# A helical minibinder against a Callorhinchus milii TNFR-Cys protein

The starting design was an 85-residue helical minibinder that laid its fourth helix along the target, a TNFR-Cys domain-containing protein from Callorhinchus milii. Every structure and every shift in binding described here came from computation, with nothing measured.

Target sequence: MGLNPGFLLFFTWPLVDVMTVDDCQEHEYWAEGGNCVACKECGAGLELSQDCGFGTGGDGQCVRCGHNRYKETWGFGKCKRCLSCSLFNRLQKSNCTALSNSVCGDCLVG

Starting design: QLIQLLQILLYLLQQLQKGKVSPQRALAALRYIIRQGGLEEDREEFEEIIEAANQDDEDDVAYALRQLIKRLIRKIRKRIRAAAQ

Here is the predicted structure of the unmutated complex.
Amino acid sequence: MGLNPGFLLFFTWPLVDVMTVDDCQEHEYWAEGGNCVACKECGAGLELSQDCGFGTGGDGQCVRCGHNRYKETWGFGKCKRCLSCSLFNRLQKSNCTALSNSVCGDCLVG
Amino acid sequence: QLIQLLQILLYLLQQLQKGKVSPQRALAALRYIIRQGGLEEDREEFEEIIEAANQDDEDDVAYALRQLIKRLIRKIRKRIRAAAQ
Repeated sequence: MGLNPGFLLFFTWPLVDVMTVDDCQEHEYWAEGGNCVACKECGAGLELSQDCGFGTGGDGQCVRCGHNRYKETWGFGKCKRCLSCSLFNRLQKSNCTALSNSVCGDCLVG
Repeated sequence: QLIQLLQILLYLLQQLQKGKVSPQRALAALRYIIRQGGLEEDREEFEEIIEAANQDDEDDVAYALRQLIKRLIRKIRKRIRAAAQ
């Protein structure tokens, strides 16, 4: 009993709330029909419009990666921020696109 | 106890979703939870998130943490249900 009862009241939720959510898989969300539904997978250059998985989320839309972000493969997950070669003092060998990250070259010396 | 760990994880997830806690504070809380909750098998994923936090966009780190927390919540719920059998 290391915790103050008042402290526990700040962090305790009704047991019903914590245990009533269905146990949907990592790439499933709880649909209004009362069952787990697979999250939508998006193609390269696209990401789902909202988080989805473990029972949260919904029937979102595949949207294009935002400015300076990319996703190279089909599947789950969000677009990632493009590498900035100039921030690492390197030459730019190829530009970032929604489909592929930047490729940096040698260091800029002097 | 498992129910207490579950409540902490749900609170932490809520605070991350609302942007009311930094990813670094969330990492500290998760380190404790992984040790105390017997979730050592998730330690490798946790260490990957720590590396990302040192090198990457705060939003990307926050997303990775939300996904890890959701996975831990699911694992703890399963353990509670199994213990009730």

Along that helix, the binder's Arg66, Arg71, Arg74 and Arg81 paired with the target's acidic Asp51, Glu26 and Asp23, while several long side chains gathered around target Phe54. Near the start of the helix the charges were reversed, with binder Asp57 and Asp60 meeting target arginines. The first helix added nonpolar contacts with target Leu15 and Val18.

## L10E, D57H and Q67A

We begin with binder Leu10, which rested on target Val18, and Asp57, a loop residue salt-bridged to target Arg81. The binder's Gln67 only grazed target Asp51, Cys52 and Phe54. With all three changed, predicted binding was weaker. The variant could not be placed reliably, perhaps because it lost a charge pair and brought an acid to a nonpolar contact.

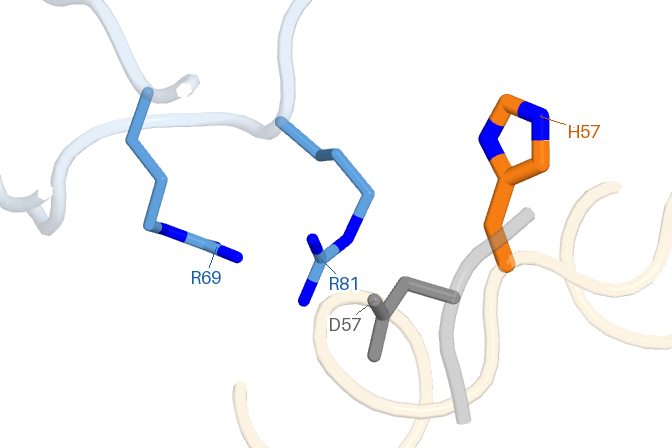
D57H overlaid on the earlier pose, with the old side chain gray, the new one orange, and target Arg69 and Arg81 blue. Throughout, dashed lines are the polar contacts of just the one model drawn; the text counts only contacts that most of the models share.

## D57L, K70M and R74N

Back on the starting design, Asp57 was changed alongside Lys70, which touched target Phe54 and Thr56, and Arg74, which reached target Asp23, Cys24, Gln25 and Phe54. The result was a predicted loss. No dependable arrangement emerged, and removing three charges plausibly spoiled the electrostatic match.

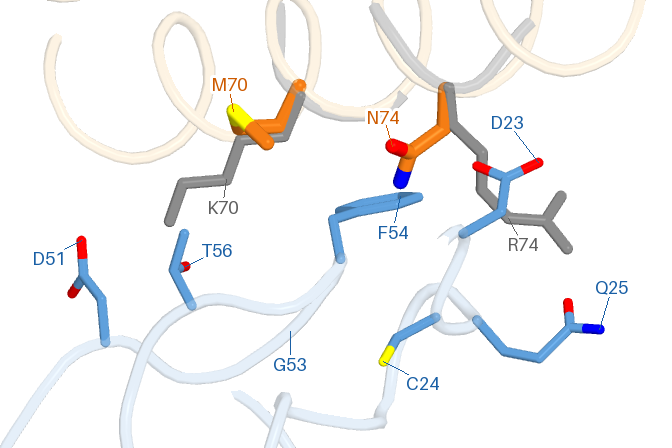
R74N and K70M on the earlier pose, near target Asp23, Phe54 and Thr56.

## D60Y

Next came a single change in helix 4, where Asp60 had formed a salt bridge with target Arg69. The predicted gain was large, and this became the best design so far.

Tyr60 lay against target Lys78 and Lys80. A lysine carries a long hydrocarbon stem beneath its charge, and these stems probably gave the ring a good surface to cover. Elsewhere, binder Glu48 gained a salt bridge to target Lys80 and binder Gln55 reached target Phe88, although binder Arg81 lost its bridge to target Asp23.

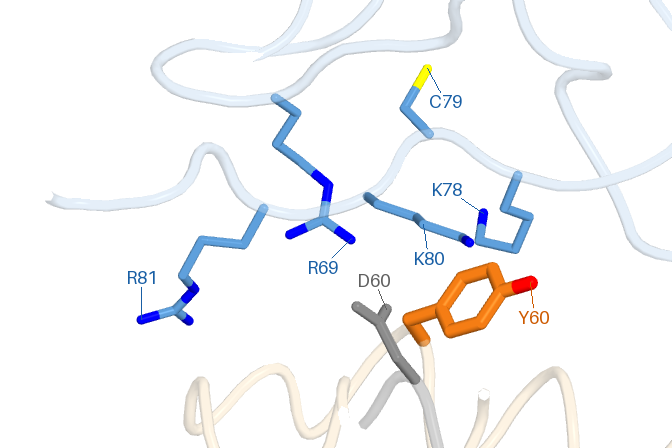
D60Y among target Arg69, Lys78 and Lys80.

## D57M, Y60F and R66L

That tyrosine now became phenylalanine. Also changed were Asp57, which by then held target Arg69 and Arg81, and Arg66, the partner of target Asp51. Predicted binding was far weaker, and the binder's position became uncertain. Lost salt bridges could account for this, so we cannot tell whether the tyrosine's hydroxyl mattered.

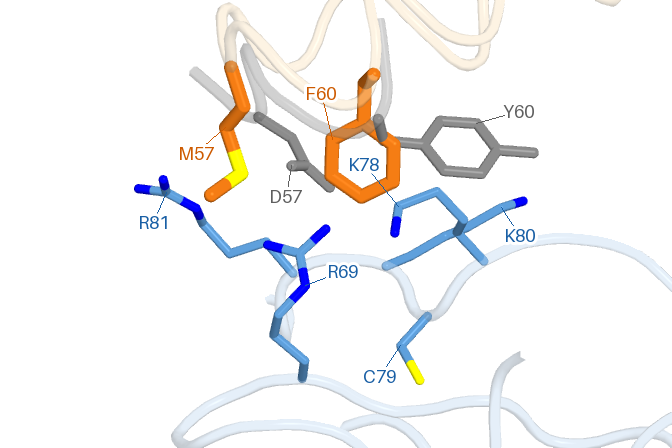
D57M and Y60F on the earlier pose, beside target Arg69, Lys78, Lys80 and Arg81.

## Y11Q and E48Q

Binder Tyr11, in helix 1, had no lasting contact, whereas Glu48, in helix 3, paired with target Lys80. Making both glutamine had a negative predicted effect. Gln11 merely brushed target Trp13, and Gln48 scarcely reached the lysine. Neutralizing the acid was a likely cause, though it was not tested alone.

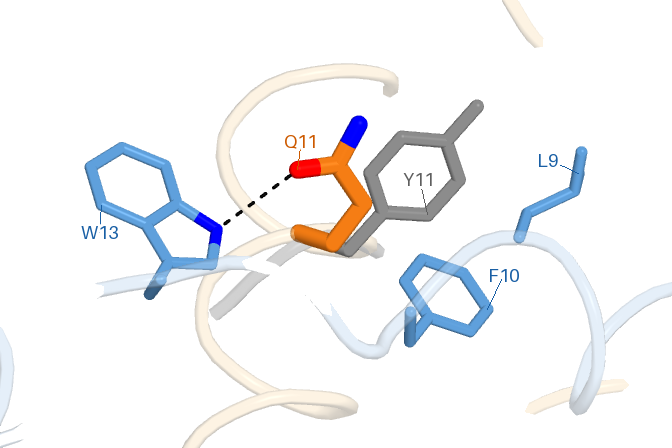
Y11Q with target Leu9, Phe10 and Trp13.

## L5F, R77N and I80V

Late in helix 4, Arg77 hydrogen-bonded to the backbone of target Val18 and leaned on target Met19 and Val21. Binder Ile80 touched the same methionine, while Leu5 had no regular partner. Together the changes brought a large predicted loss. The complex was too uncertain to read, but shorter side chains may have failed to reach this stretch.

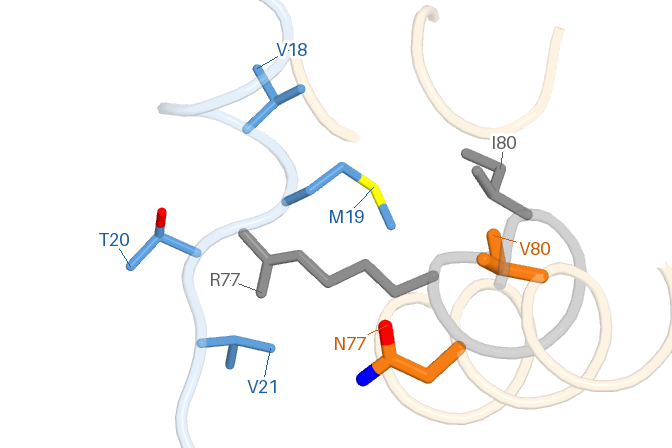
R77N and I80V on the earlier pose, facing target Val18, Met19 and Val21.

## I3E, Y11E and Q36R

Of these binder residues, only Ile3 had a steady contact, with target Leu15. Predicted binding was essentially unchanged, so the D60Y design stayed. Glu3 found no partner, and the binder shifted, giving up contacts with target Val18 and Met19. Those particular contacts therefore seemed dispensable.

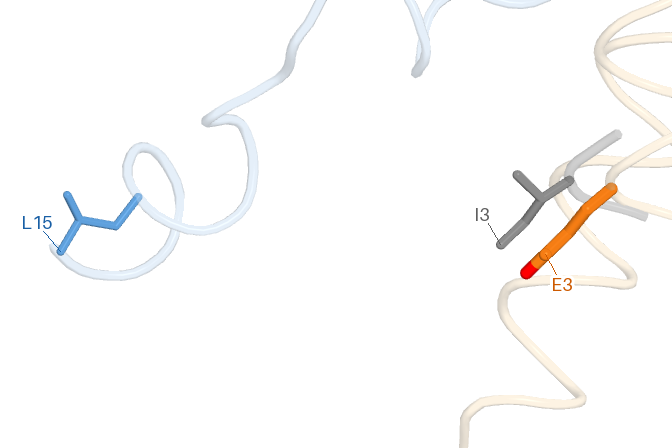
I3E beside target Leu15.

## Q36T, D59A and R71Q

Binder Arg71 bridged to target Glu26 and lay against target Phe54, while Gln36 and Asp59 made no consistent contact. The predicted effect was strongly negative, with no reliable placement. Glutamine is shorter than arginine and uncharged, which made the missing salt bridge a reasonable suspect.

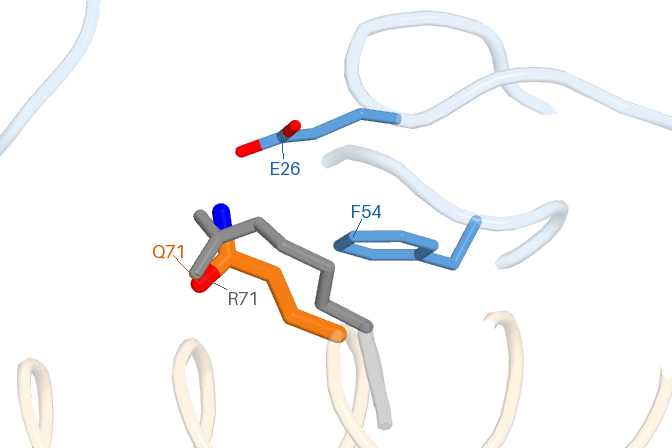
R71Q on the earlier pose, with target Glu26 and Phe54.

## Q1P and Y63W

Gln1 sat free of the target at the binder's tip, and Tyr63, in helix 4, touched target Asp51, Gly77 and Lys78. Predicted binding grew stronger, and both changes were carried forward. Trp63 rested on target Gly77 and Lys78, no longer on the aspartate, and Pro1 remained unengaged. Glycine leaves its backbone exposed, and the broader ring may have covered that surface better.

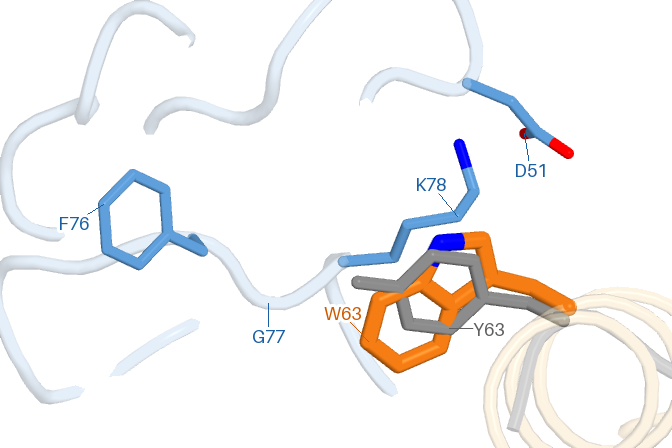
Y63W near target Asp51, Gly77 and Lys78.

## E48P and R71E

Here binder Glu48, paired with target Lys80, became proline, and Arg71, paired with target Glu26, became glutamate. A large predicted loss followed, leaving the binding geometry unresolved. Either change could have contributed, since one risked distorting helix 3 and the other would set acid against acid.

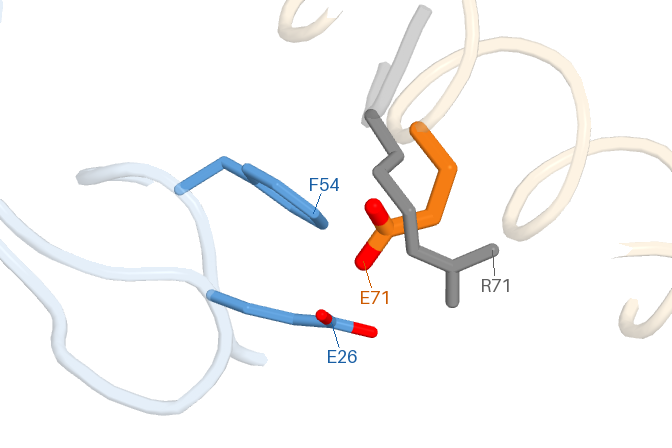
R71E on the earlier pose, next to target Glu26 and Phe54.

## W63Y and I76L

This variant returned Trp63, seated on target Gly77 and Lys78, to tyrosine, and changed binder Ile76, which lay outside the interface. Predicted binding weakened. Tyr63 touched target Asp51 and Lys78, and binder Gln67 reached target Phe54, but Leu76 found no partner. Comparisons in both directions now suggested a preference for tryptophan, although each included a second change.

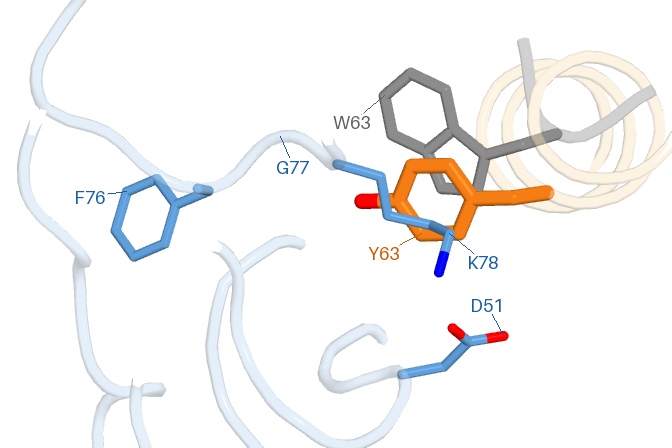
W63Y with target Asp51, Gly77 and Lys78.

## Q55M, D57Q and K70V

The backbone of binder Gln55 hydrogen-bonded to target Arg81, Asp57 engaged target Arg69 and Arg81, and Lys70 lay on target Phe54. Replacing them made predicted binding much weaker. No trustworthy contacts could be assigned, but this was another loss without Asp57, suggesting that the loop's negative charge mattered.

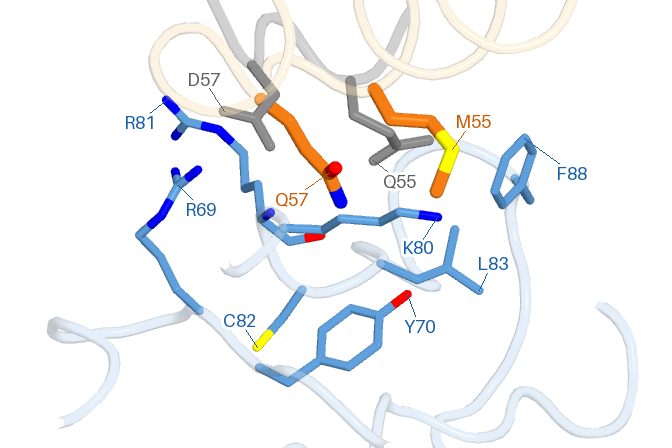
D57Q and Q55M on the earlier pose, near target Arg69, Arg81 and Phe88.

## Y60R, R74E and R77E

Binder Tyr60 covered target Lys78 and Lys80, Arg74 met target Asp22, Cys24 and Phe54, and Arg77 skimmed target Asp17. The predicted loss was large, and the variant had no settled position. Each new side chain would have faced its own kind of charge, so repulsion was a plausible explanation.

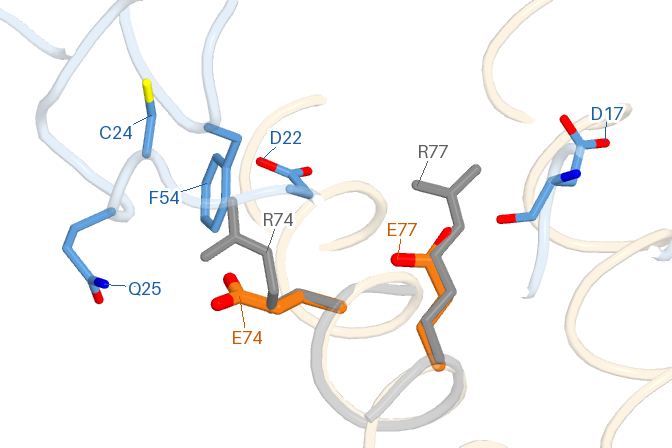
R74E and R77E on the earlier pose, among target Asp17, Asp22 and Phe54.

## L10S and R71F

By now binder Leu10 had no steady contact, while Arg71 still held target Glu26 and Phe54. This pair of changes had a strongly negative predicted effect, and the fit could not be modelled with confidence. A ring might suit a neighboring phenylalanine, but it presumably could not replace the pairing with glutamate.

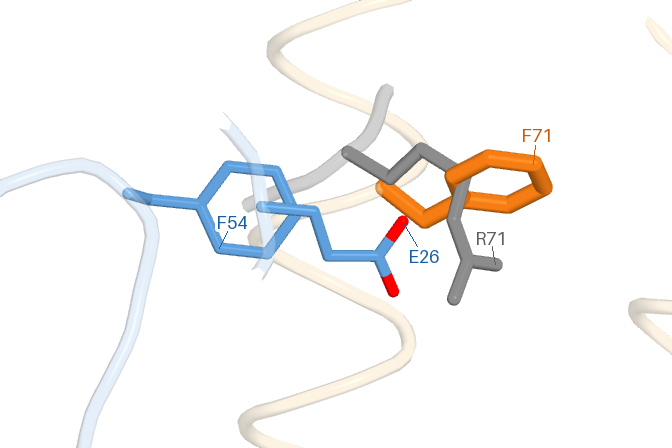
R71F on the earlier pose, beside target Glu26 and Phe54.

## D59E, A64L and R74V

All three sites lay in helix 4. Asp59 just reached target Arg69, and Ala64 had no partner. Arg74 bridged to target Asp22, hydrogen-bonded to the backbone of target Cys24 and touched target Phe54. The predicted effect was positive, making this the best design so far.

Glu59, one carbon longer, formed a salt bridge with target Arg69. Val74 kept only the contact with target Phe54, and Leu64 stayed clear. Binder Lys70 gained target Asp51 and Thr56, and Arg77 gained target Val18, while Glu48 let go of target Lys80. The longer acid may have helped, and valine may have suited the aromatic ring better than the asparagine or glutamate tried earlier, but no change was isolated.

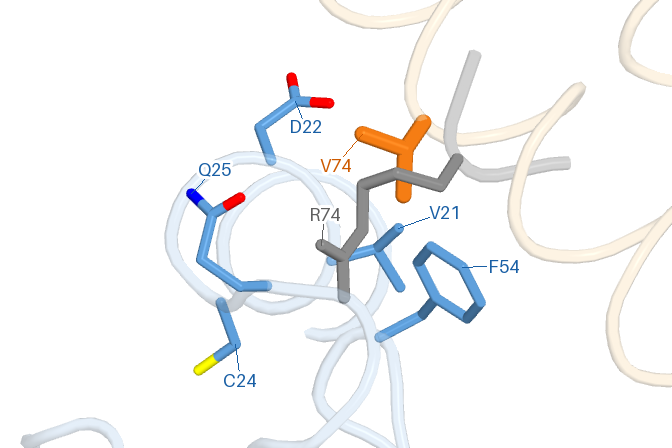
R74V near target Asp22, Cys24 and Phe54.

## L13F, Y60D and R77A

Binder Leu13 was unengaged, Tyr60 still lay on target Lys78 and Lys80, and Arg77 touched target Val18 and Asp22. Predicted binding fell sharply, with no convincing placement. Losing the ring probably contributed, given the earlier D60Y result, though trimming the arginine may also have hurt.

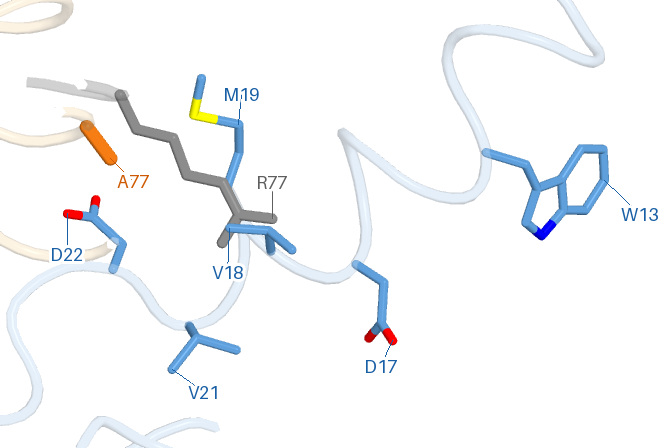
R77A on the earlier pose, with target Val18, Val21 and Asp22.

## E59P

Binder Glu59, salt-bridged to target Arg69, became proline. Predicted binding stayed about level, and the change was not kept. Pro59 made only glancing contact with the arginine, so that bridge seemed a doubtful explanation for the earlier gain. Proline is often tolerated near the start of a helix, which may have helped here.

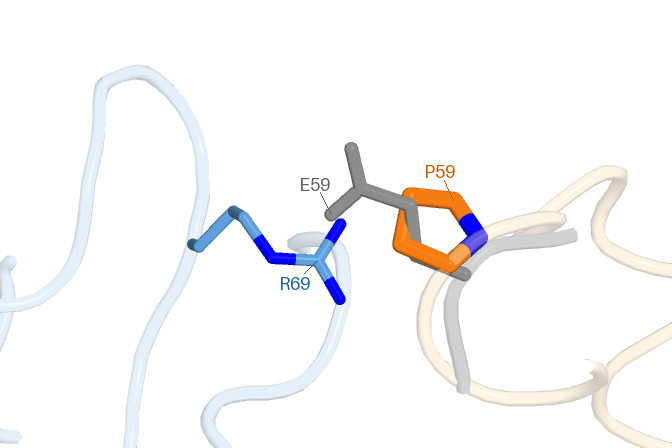
E59P beside target Arg69.

## The design with Q1P, D59E, D60Y, Y63W, A64L and R74V

The best design overall carried these six changes, and its predicted binding was far stronger than at the start, with a confidently modelled interface.

Final design: PLIQLLQILLYLLQQLQKGKVSPQRALAALRYIIRQGGLEEDREEFEEIIEAANQDDEEYVAWLLRQLIKRLIVKIRKRIRAAAQ

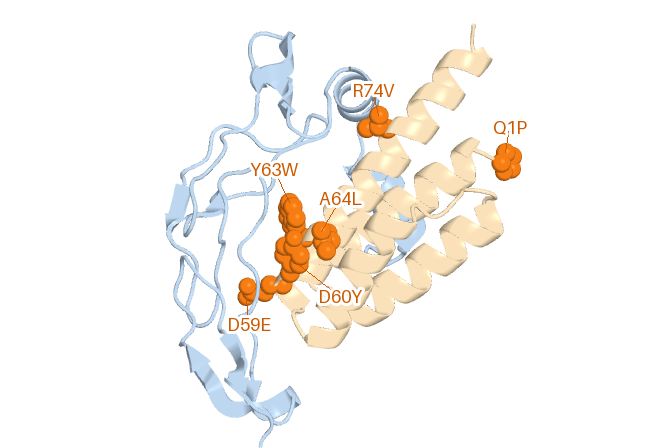
The whole final complex, with the target pale blue, the binder pale orange and the changed side chains as orange spheres.

So what did this target want? The predictions favored aromatic rings at binder positions 60 and 63, spread over target Gly77, Lys78 and Lys80. Tyrosine at 60 had the cleanest evidence, and tryptophan at 63 had support from both directions.

They also favored matching charges on either side. The binder's acidic loop, Asp56 and Asp57, faced target Arg81 and Arg69. Farther along, its basic Arg66 and Lys70 paired with target Asp51, Arg71 with target Glu26, and Arg81 with target Asp22 and Asp23, while Arg77 lay against target Val18 and Asp22. Around target Phe54, a small nonpolar residue sufficed at binder position 74, and position 59 did not need its charge.

The predictions disfavored like charges facing each other and the removal of several salt bridges at once. Every variant that replaced binder Asp57, Lys70, Arg71 or Arg77 showed a predicted loss. Those changes always came with others, so their individual costs remained uncertain, but the predictions favored leaving these residues in place.